Mutations in a minibinder against a Bacillota MPN domain protein

The starting design was a 93-residue minibinder that laid its first helix across a largely helical patch of an MPN domain-containing protein from Bacillota. All structures and binding effects described here were computed, not measured at the bench.

Target sequence: MEEKHRNREKQRCARKRVEIVSLKMVRESTFLYDPRRISCPADGLMMAKMFLEDKDREEFIVITLDTKNQPTSVNVCSKGSLNASLVHPREVFKTAVISNAATVLLAHNHPSGNPEPSKEDIKITKRLNEAGKILGIKVLDHLIIGSDSYYSFKEQEKI

Starting binder: MRIIVVVPGALLPTRADRLIQYKMVLLEYVLGLMDDDPDGSAEALSREEGEESFASRMRFHASDGDVYDITAEMWRDADGDYVTELDMRPRPR

Folding the sequences together gives this model.
Amino acid sequence: MEEKHRNREKQRCARKRVEIVSLKMVRESTFLYDPRRISCPADGLMMAKMFLEDKDREEFIVITLDTKNQPTSVNVCSKGSLNASLVHPREVFKTAVISNAATVLLAHNHPSGNPEPSKEDIKITKRLNEAGKILGIKVLDHLIIGSDSYYSFKEQEKI
Amino acid sequence: MRIIVVVPGALLPTRADRLIQYKMVLLEYVLGLMDDDPDGSAEALSREEGEESFASRMRFHASDGDVYDITAEMWRDADGDYVTELDMRPRPR
Repeated sequence: MEEKHRNREKQRCARKRVEIVSLKMVRESTFLYDPRRISCPADGLMMAKMFLEDKDREEFIVITLDTKNQPTSVNVCSKGSLNASLVHPREVFKTAVISNAATVLLAHNHPSGNPEPSKEDIKITKRLNEAGKILGIKVLDHLIIGSDSYYSFKEQEKI
Repeated sequence: MRIIVVVPGALLPTRADRLIQYKMVLLEYVLGLMDDDPDGSAEALSREEGEESFASRMRFHASDGDVYDITAEMWRDADGDYVTELDMRPRPR
């Protein structure tokens, strides 16, 4: 008796009500960008350097791209340091989902000048790539910007 | 495990609004799995994105070796509301 009642209640109570709001991008600024498409690693690196060059702390950015690989927005997801608690796939993908982006380009800098990825960089990149595949949002690359050098996860076949 | 989310149709007037809602539900669900099992992994199997409905299939490989099939679907019900359902089931052996 109680099992049947709870099963009917459970079927209806299996619903999880989530409050829904209008999700919109708020434009903070714009800039002109010479390469219209990110066609190769050099294109991505050029754009990433515009935001990450000469920073005195680690910053993580997400560049959204349309289906023609043209940049549509840049979101600064983290400042100060990069670890799993500060750069979360949820924060990375919010802008991409809201803008209905087809592709994202990820980038961050190492103020030390050494672009080699840390273990945390490798771990978070794997998680971001997996989440992107689920959502249908391609992670094109993850670039780490050093002083006169860079590391590309795509070029190193890590993604 | 089964999760159902219902949103009044008036709050999702465009396909873009509906797709955003769908992907946000999917994102939170998948991230929850990854947070609960950081050594597990998620695998995309298929996606279908129609005008009034969306569907996704994926697989979660738990760190203990168990494998789960996950289906996600959004559709418009008879009341004009949008229903998103996710259902996770152990993969048959």

Along that helix, the binder's Ile20, Met24, Leu26, Leu27, Val30 and Leu31 covered a hydrophobic surface including the target's Pro89, Phe93, Val97, Ile98, Ile134 and Leu135. Binder Lys23 hydrogen-bonded to the backbone of target Leu135, while binder Glu28 and Asp35 formed salt bridges with target Arg90 and Arg127, respectively. The binder's second strand ran past the target's Lys133 to Gly136.

The first variant, L12V+I20L, left predicted binding about the same. Binder loop position 12 had no stable contact before or after. In the helix, Leu20 kept target Val97 and Ile98 and also reached target Leu23, but the pose shifted, trading some neighboring contacts for others.

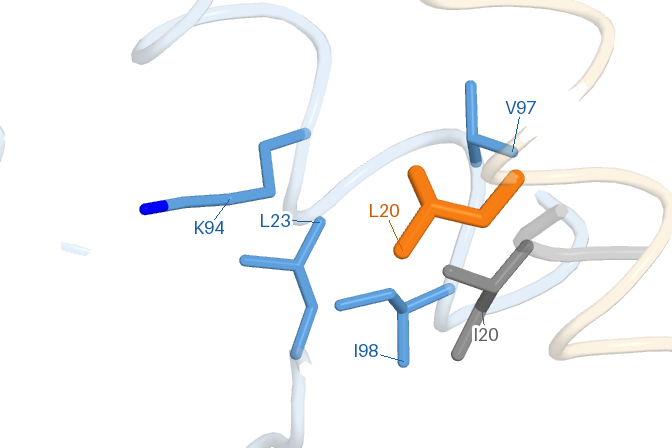
I20L near target Leu23, Lys94, Val97 and Ile98, with the old side chain gray, the new one orange and target residues blue. The close-ups each come from a single predicted structure, whose polar contacts are dashed; the description keeps to bonds found in a majority of the models.

L27P was predicted to diminish binding sharply. Proline retained target Leu135 but lost the leucine's contact with target Phe93. It also lacks the amide hydrogen a helix needs, so it may have strained the main binding element.

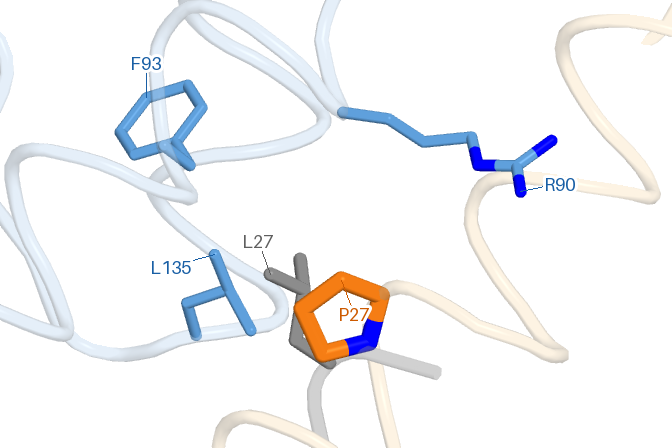
L27P with target Arg90, Phe93 and Leu135.

For Q21M, the predicted effect was neutral. Although this position lies in the interface helix, neither glutamine nor methionine engaged the target consistently.

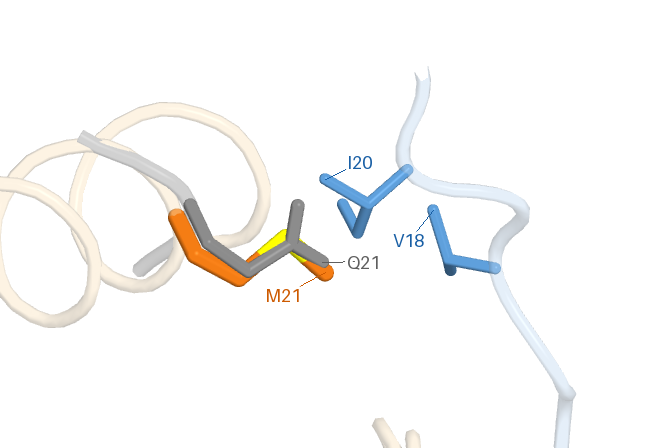
Q21M with target Val18 and Ile20.

V7A+Q21A was expected to leave affinity essentially unchanged. Neither Val7, in the binder's first strand, nor Gln21 had a lasting target contact to lose, and the alanines made none.

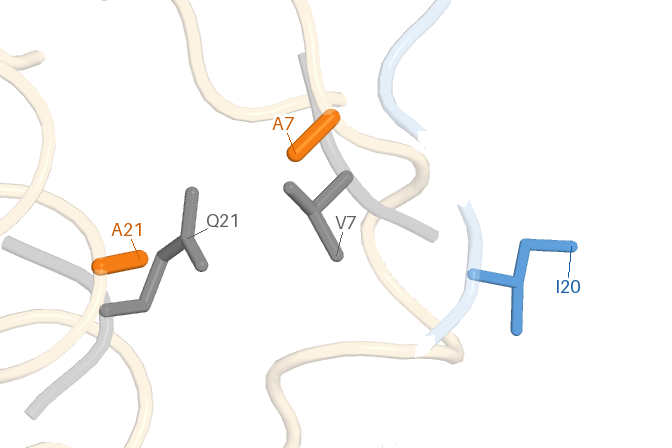
V7A+Q21A with target Ile20.

With R2A+R47Q, the modelled interaction got weaker. The binder's Arg2 had only grazed target Ala14, and alanine lost that touch. In the second strand, Arg47 had rested against target Gly136, whereas glutamine hydrogen-bonded to the backbone of target Ile134 in a shifted pose. Position 47 seems the likelier cause, though the mutations were not separated.

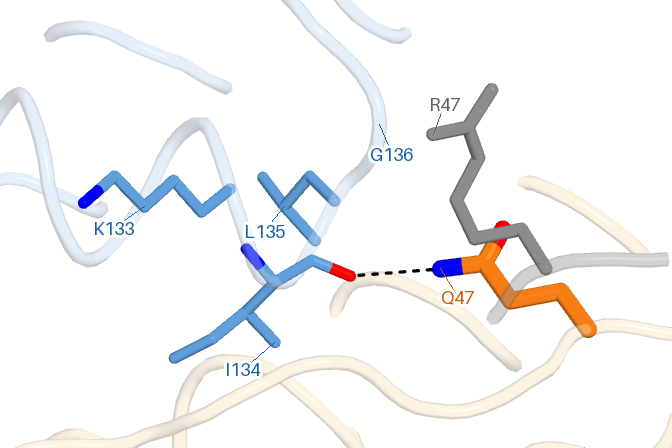
R47Q with target Lys133, Ile134, Leu135 and Gly136.

Q21R made little difference to predicted binding. Unlike glutamine, the longer arginine just reached the target's Ile20 and Val21, apparently too lightly to matter.

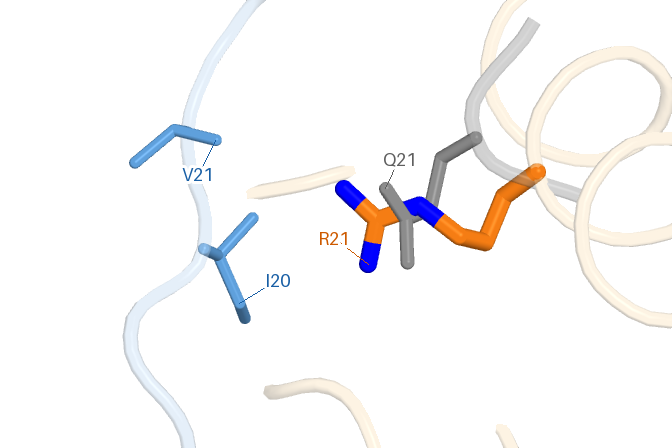
Q21R with target Ile20 and Val21.

A44K was expected to reduce affinity. The alanine, in the binder's second strand, had nestled against target Lys133 and Ile134. Lysine replaced that packing with a hydrogen bond to the Ile134 backbone, and the binder moved. A long, charged side chain probably fits poorly where the strand approaches so closely.

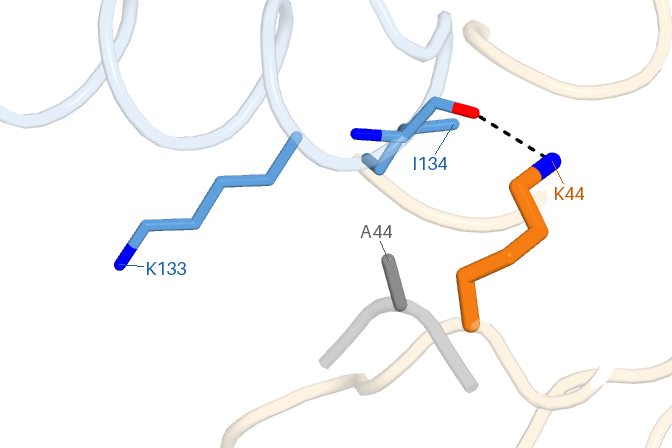
A44K with target Lys133 and Ile134.

The predicted effect of K23A+L31F was strongly negative. Alanine gave up the lysine's contact with target Val97 and its hydrogen bond to target Leu135. Phenylalanine kept target Pro89 but left Arg90 for the target helix spanning Arg127 to Ile134, and in the altered pose binder Glu28 lost its salt bridge. Either mutation could have been responsible.

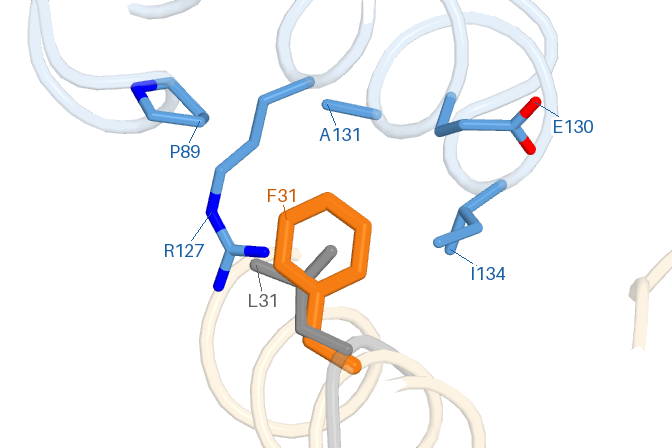
L31F with target Pro89, Arg127, Glu130, Ala131 and Ile134, the old binder superimposed on the new pose.

K23G+E28A made the modelled interaction far weaker. The binder could no longer be placed reliably, so no new contacts could be read. The mutations removed the side chains that bonded to target Leu135 and Arg90, and glycine may also have loosened the helix.

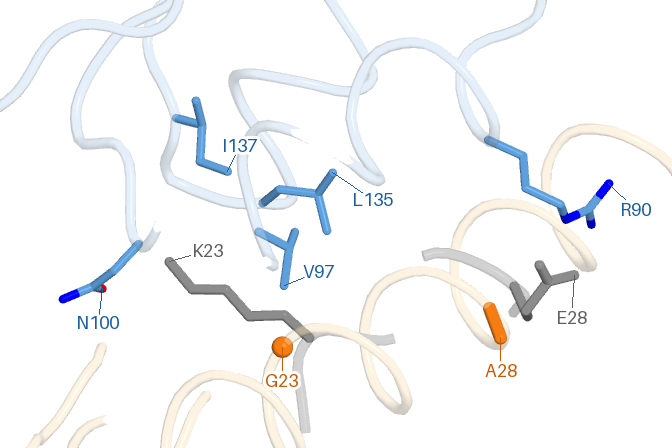
K23G+E28A with target Arg90, Val97, Asn100, Leu135 and Ile137.

L26A was predicted to diminish binding greatly. The leucine had covered target Ile134 and Leu135, and alanine held neither. As the pose shifted, binder Lys23 lost its hydrogen bond and Ala44 its packing, suggesting that this leucine helped seat both helix and strand.

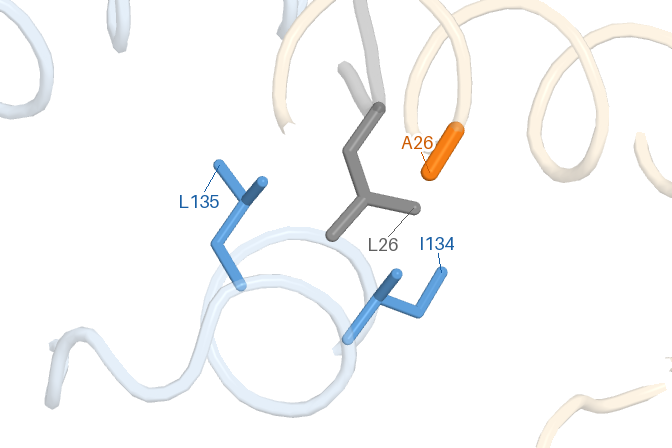
L26A with target Ile134 and Leu135.

After L11M, expected affinity was much as before. Methionine lay against target Ile20 just as leucine had, so this binder loop position seemed to accept either hydrophobic side chain.

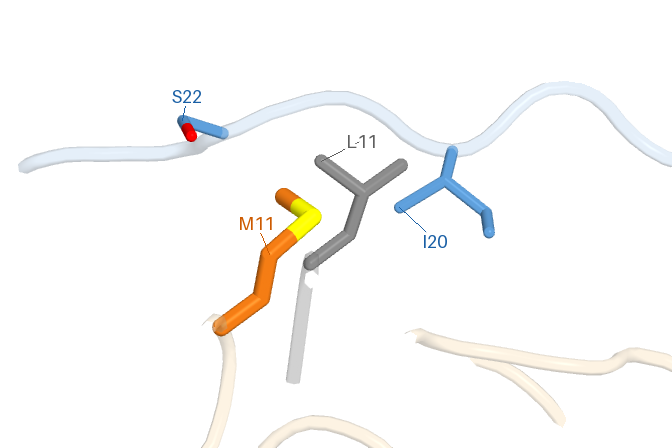
L11M with target Ile20 and Ser22.

K23H had a large negative predicted effect. Histidine still touched target Leu135, but lost the hydrogen bond to its backbone and the contact with target Val97. The short, mostly neutral ring probably could not both cross the hydrophobic surface and reach the carbonyl beyond, as lysine had.

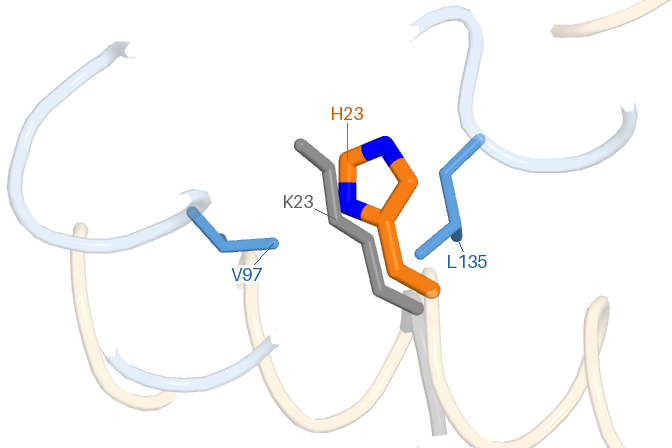
K23H with target Val97 and Leu135, the old binder superimposed on the new pose.

The modelled interaction weakened with I3V+A44K. Valine dropped a faint contact between the binder's first strand and target Lys16. Lysine only skimmed target Lys133, Ile134 and Gly136, losing alanine's close fit, and the pose moved again. This was consistent with A44K alone.

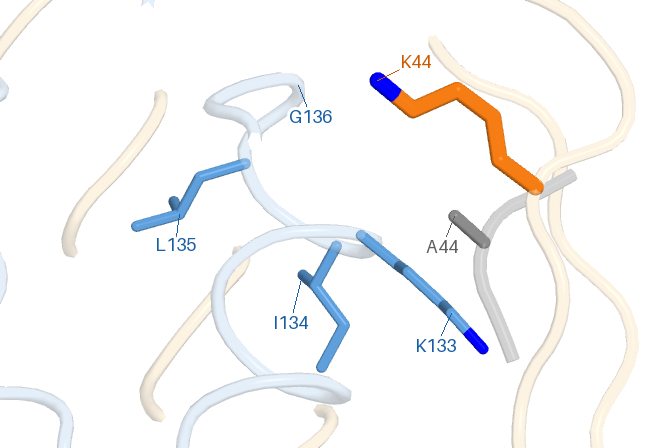
A44K with target Lys133, Ile134, Leu135 and Gly136.

M34W was predicted to boost binding, and it replaced the starting design as the running best. Near the end of the binder helix, tryptophan kept methionine's contacts with target Arg127 and Glu130 and added Ala131. Its broad ring plausibly covered more of that target helix, outweighing the contacts that binder Leu26 and Ala42 lost with target Ile134.

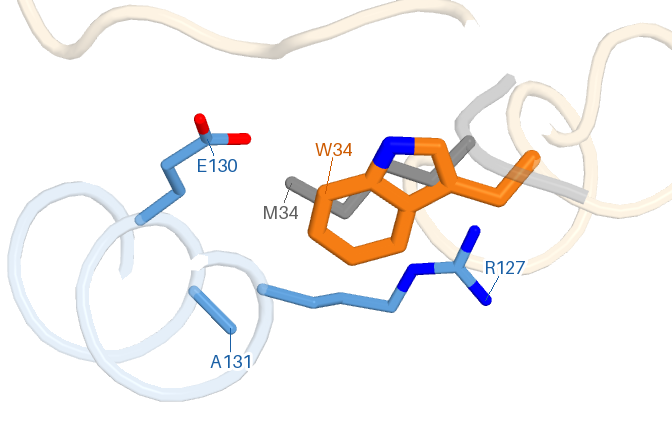
M34W with target Arg127, Glu130 and Ala131.

Added to that design, K23R+Y29H was expected to enhance affinity further, and both mutations joined Trp34 in the running best. Like lysine, arginine lay across target Val97 and bonded to the Leu135 backbone, but it also bonded to the backbone of target Gly136 and touched Ile137. The binder's His29 brushed target Lys16, where tyrosine had made no lasting contact, and the pose shifted. Arginine's forked group suits neighboring carbonyls at a helix end, which may explain the gain, but it was never tested alone.

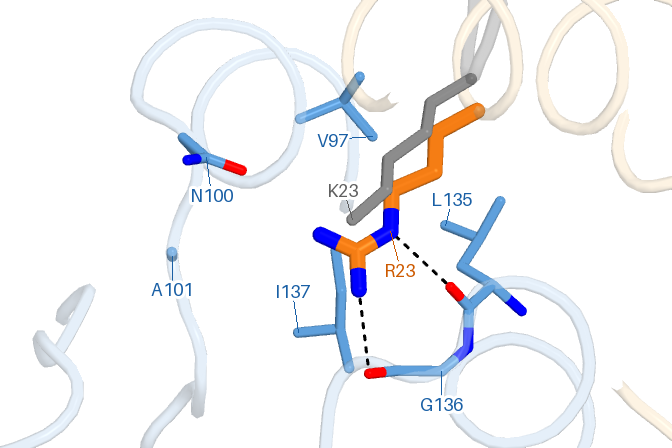
K23R with target Val97, Asn100, Ala101 and Leu135 to Ile137.

Against this new running best, R23L+H29Y had a negative predicted effect. Leucine touched target Val97 and Leu135 but could not supply arginine's hydrogen bonds, and the restored tyrosine lost the light contact with target Lys16. This fits a need for a long donor at binder position 23, although position 29 may have contributed.

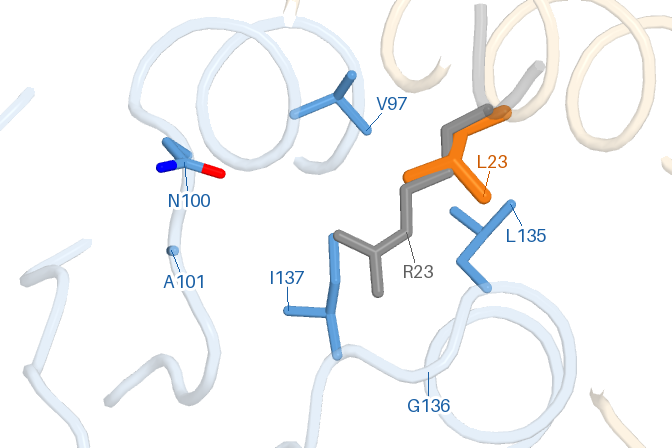
R23L with target Val97, Asn100, Ala101 and Leu135 to Ile137.

D35E left the modelled interaction about as strong. By now binder Asp35 paired with target Arg90, and glutamate kept that salt bridge while approaching the like charge of target Glu91. The aspartate stayed.

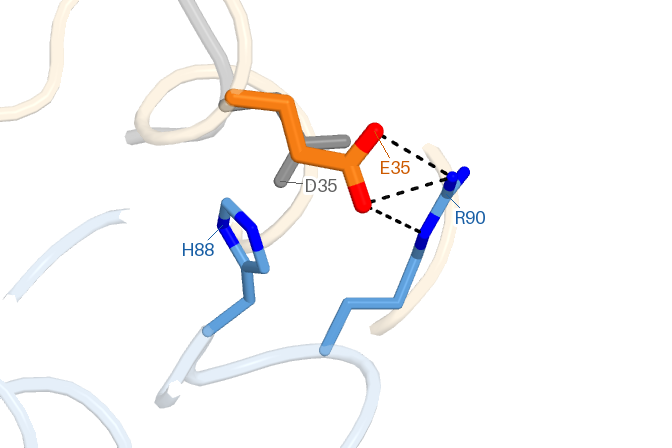
D35E with target His88 and Arg90.

V30L+R47Y was predicted to diminish binding. Leucine, though larger, lost valine's contact with target Ile134. Tyrosine lay against target Leu135 and Gly136 but gave up the hydrogen bond that binder Arg47 now made to the backbone of target Lys133. The binder's Leu27 and Leu31 also came away from target Phe93. The loss could not be assigned to one mutation.

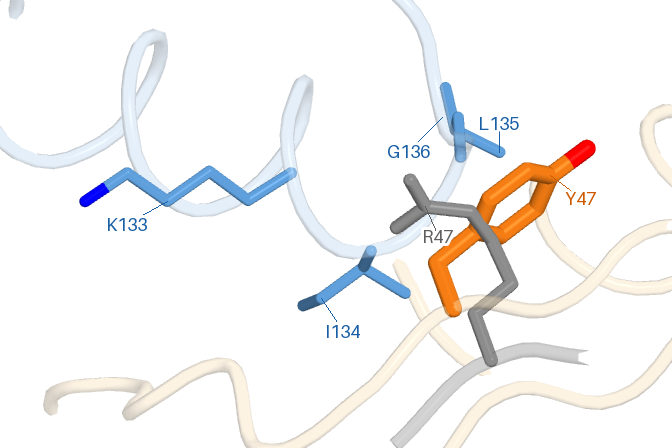
R47Y with target Lys133, Ile134, Leu135 and Gly136.

The best design overall carried K23R+Y29H+M34W. Its interface was modelled with confidence, and it was predicted to bind much more strongly than the starting design.

Final binder: MRIIVVVPGALLPTRADRLIQYRMVLLEHVLGLWDDDPDGSAEALSREEGEESFASRMRFHASDGDVYDITAEMWRDADGDYVTELDMRPRPR

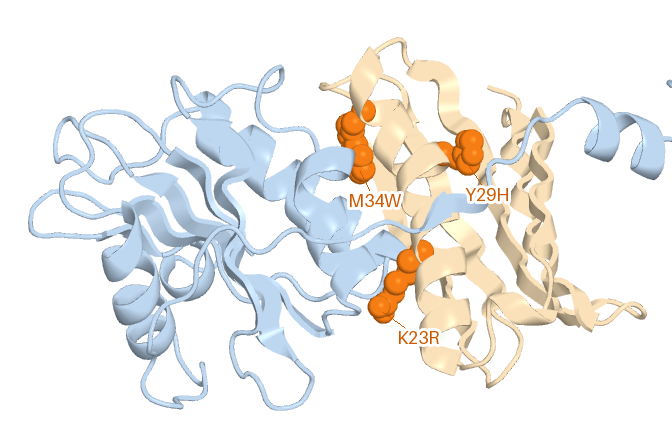
The whole final complex, with the target pale blue, the binder pale orange and side chains that differ from the start as orange spheres.

For this target, the predictions favored a helix with an aliphatic face, here the binder's Met24, Leu26, Leu27, Val30 and Leu31, over the target's Phe93, Val97, Ile134 and Leu135. They favored a long hydrogen-bond donor at binder position 23, arginine in the best design, reaching the target backbone at Leu135 and Gly136. A broad aromatic ring suited binder position 34, against target Arg127, Glu130 and Ala131. Acidic side chains at binder positions 28 and 35 paired with target Arg90, and the second strand did best with small Ala44 and long Arg47.

The changes tried at binder positions 7, 11, 12, 20 and 21 mattered little. The predictions argued against proline at 27, trimming Leu26, shorter or nonpolar side chains at 23, and lysine at 44. Replacing the binder's Glu28, Val30, Leu31 or Arg47 also looked unfavorable, though each was changed only alongside another mutation.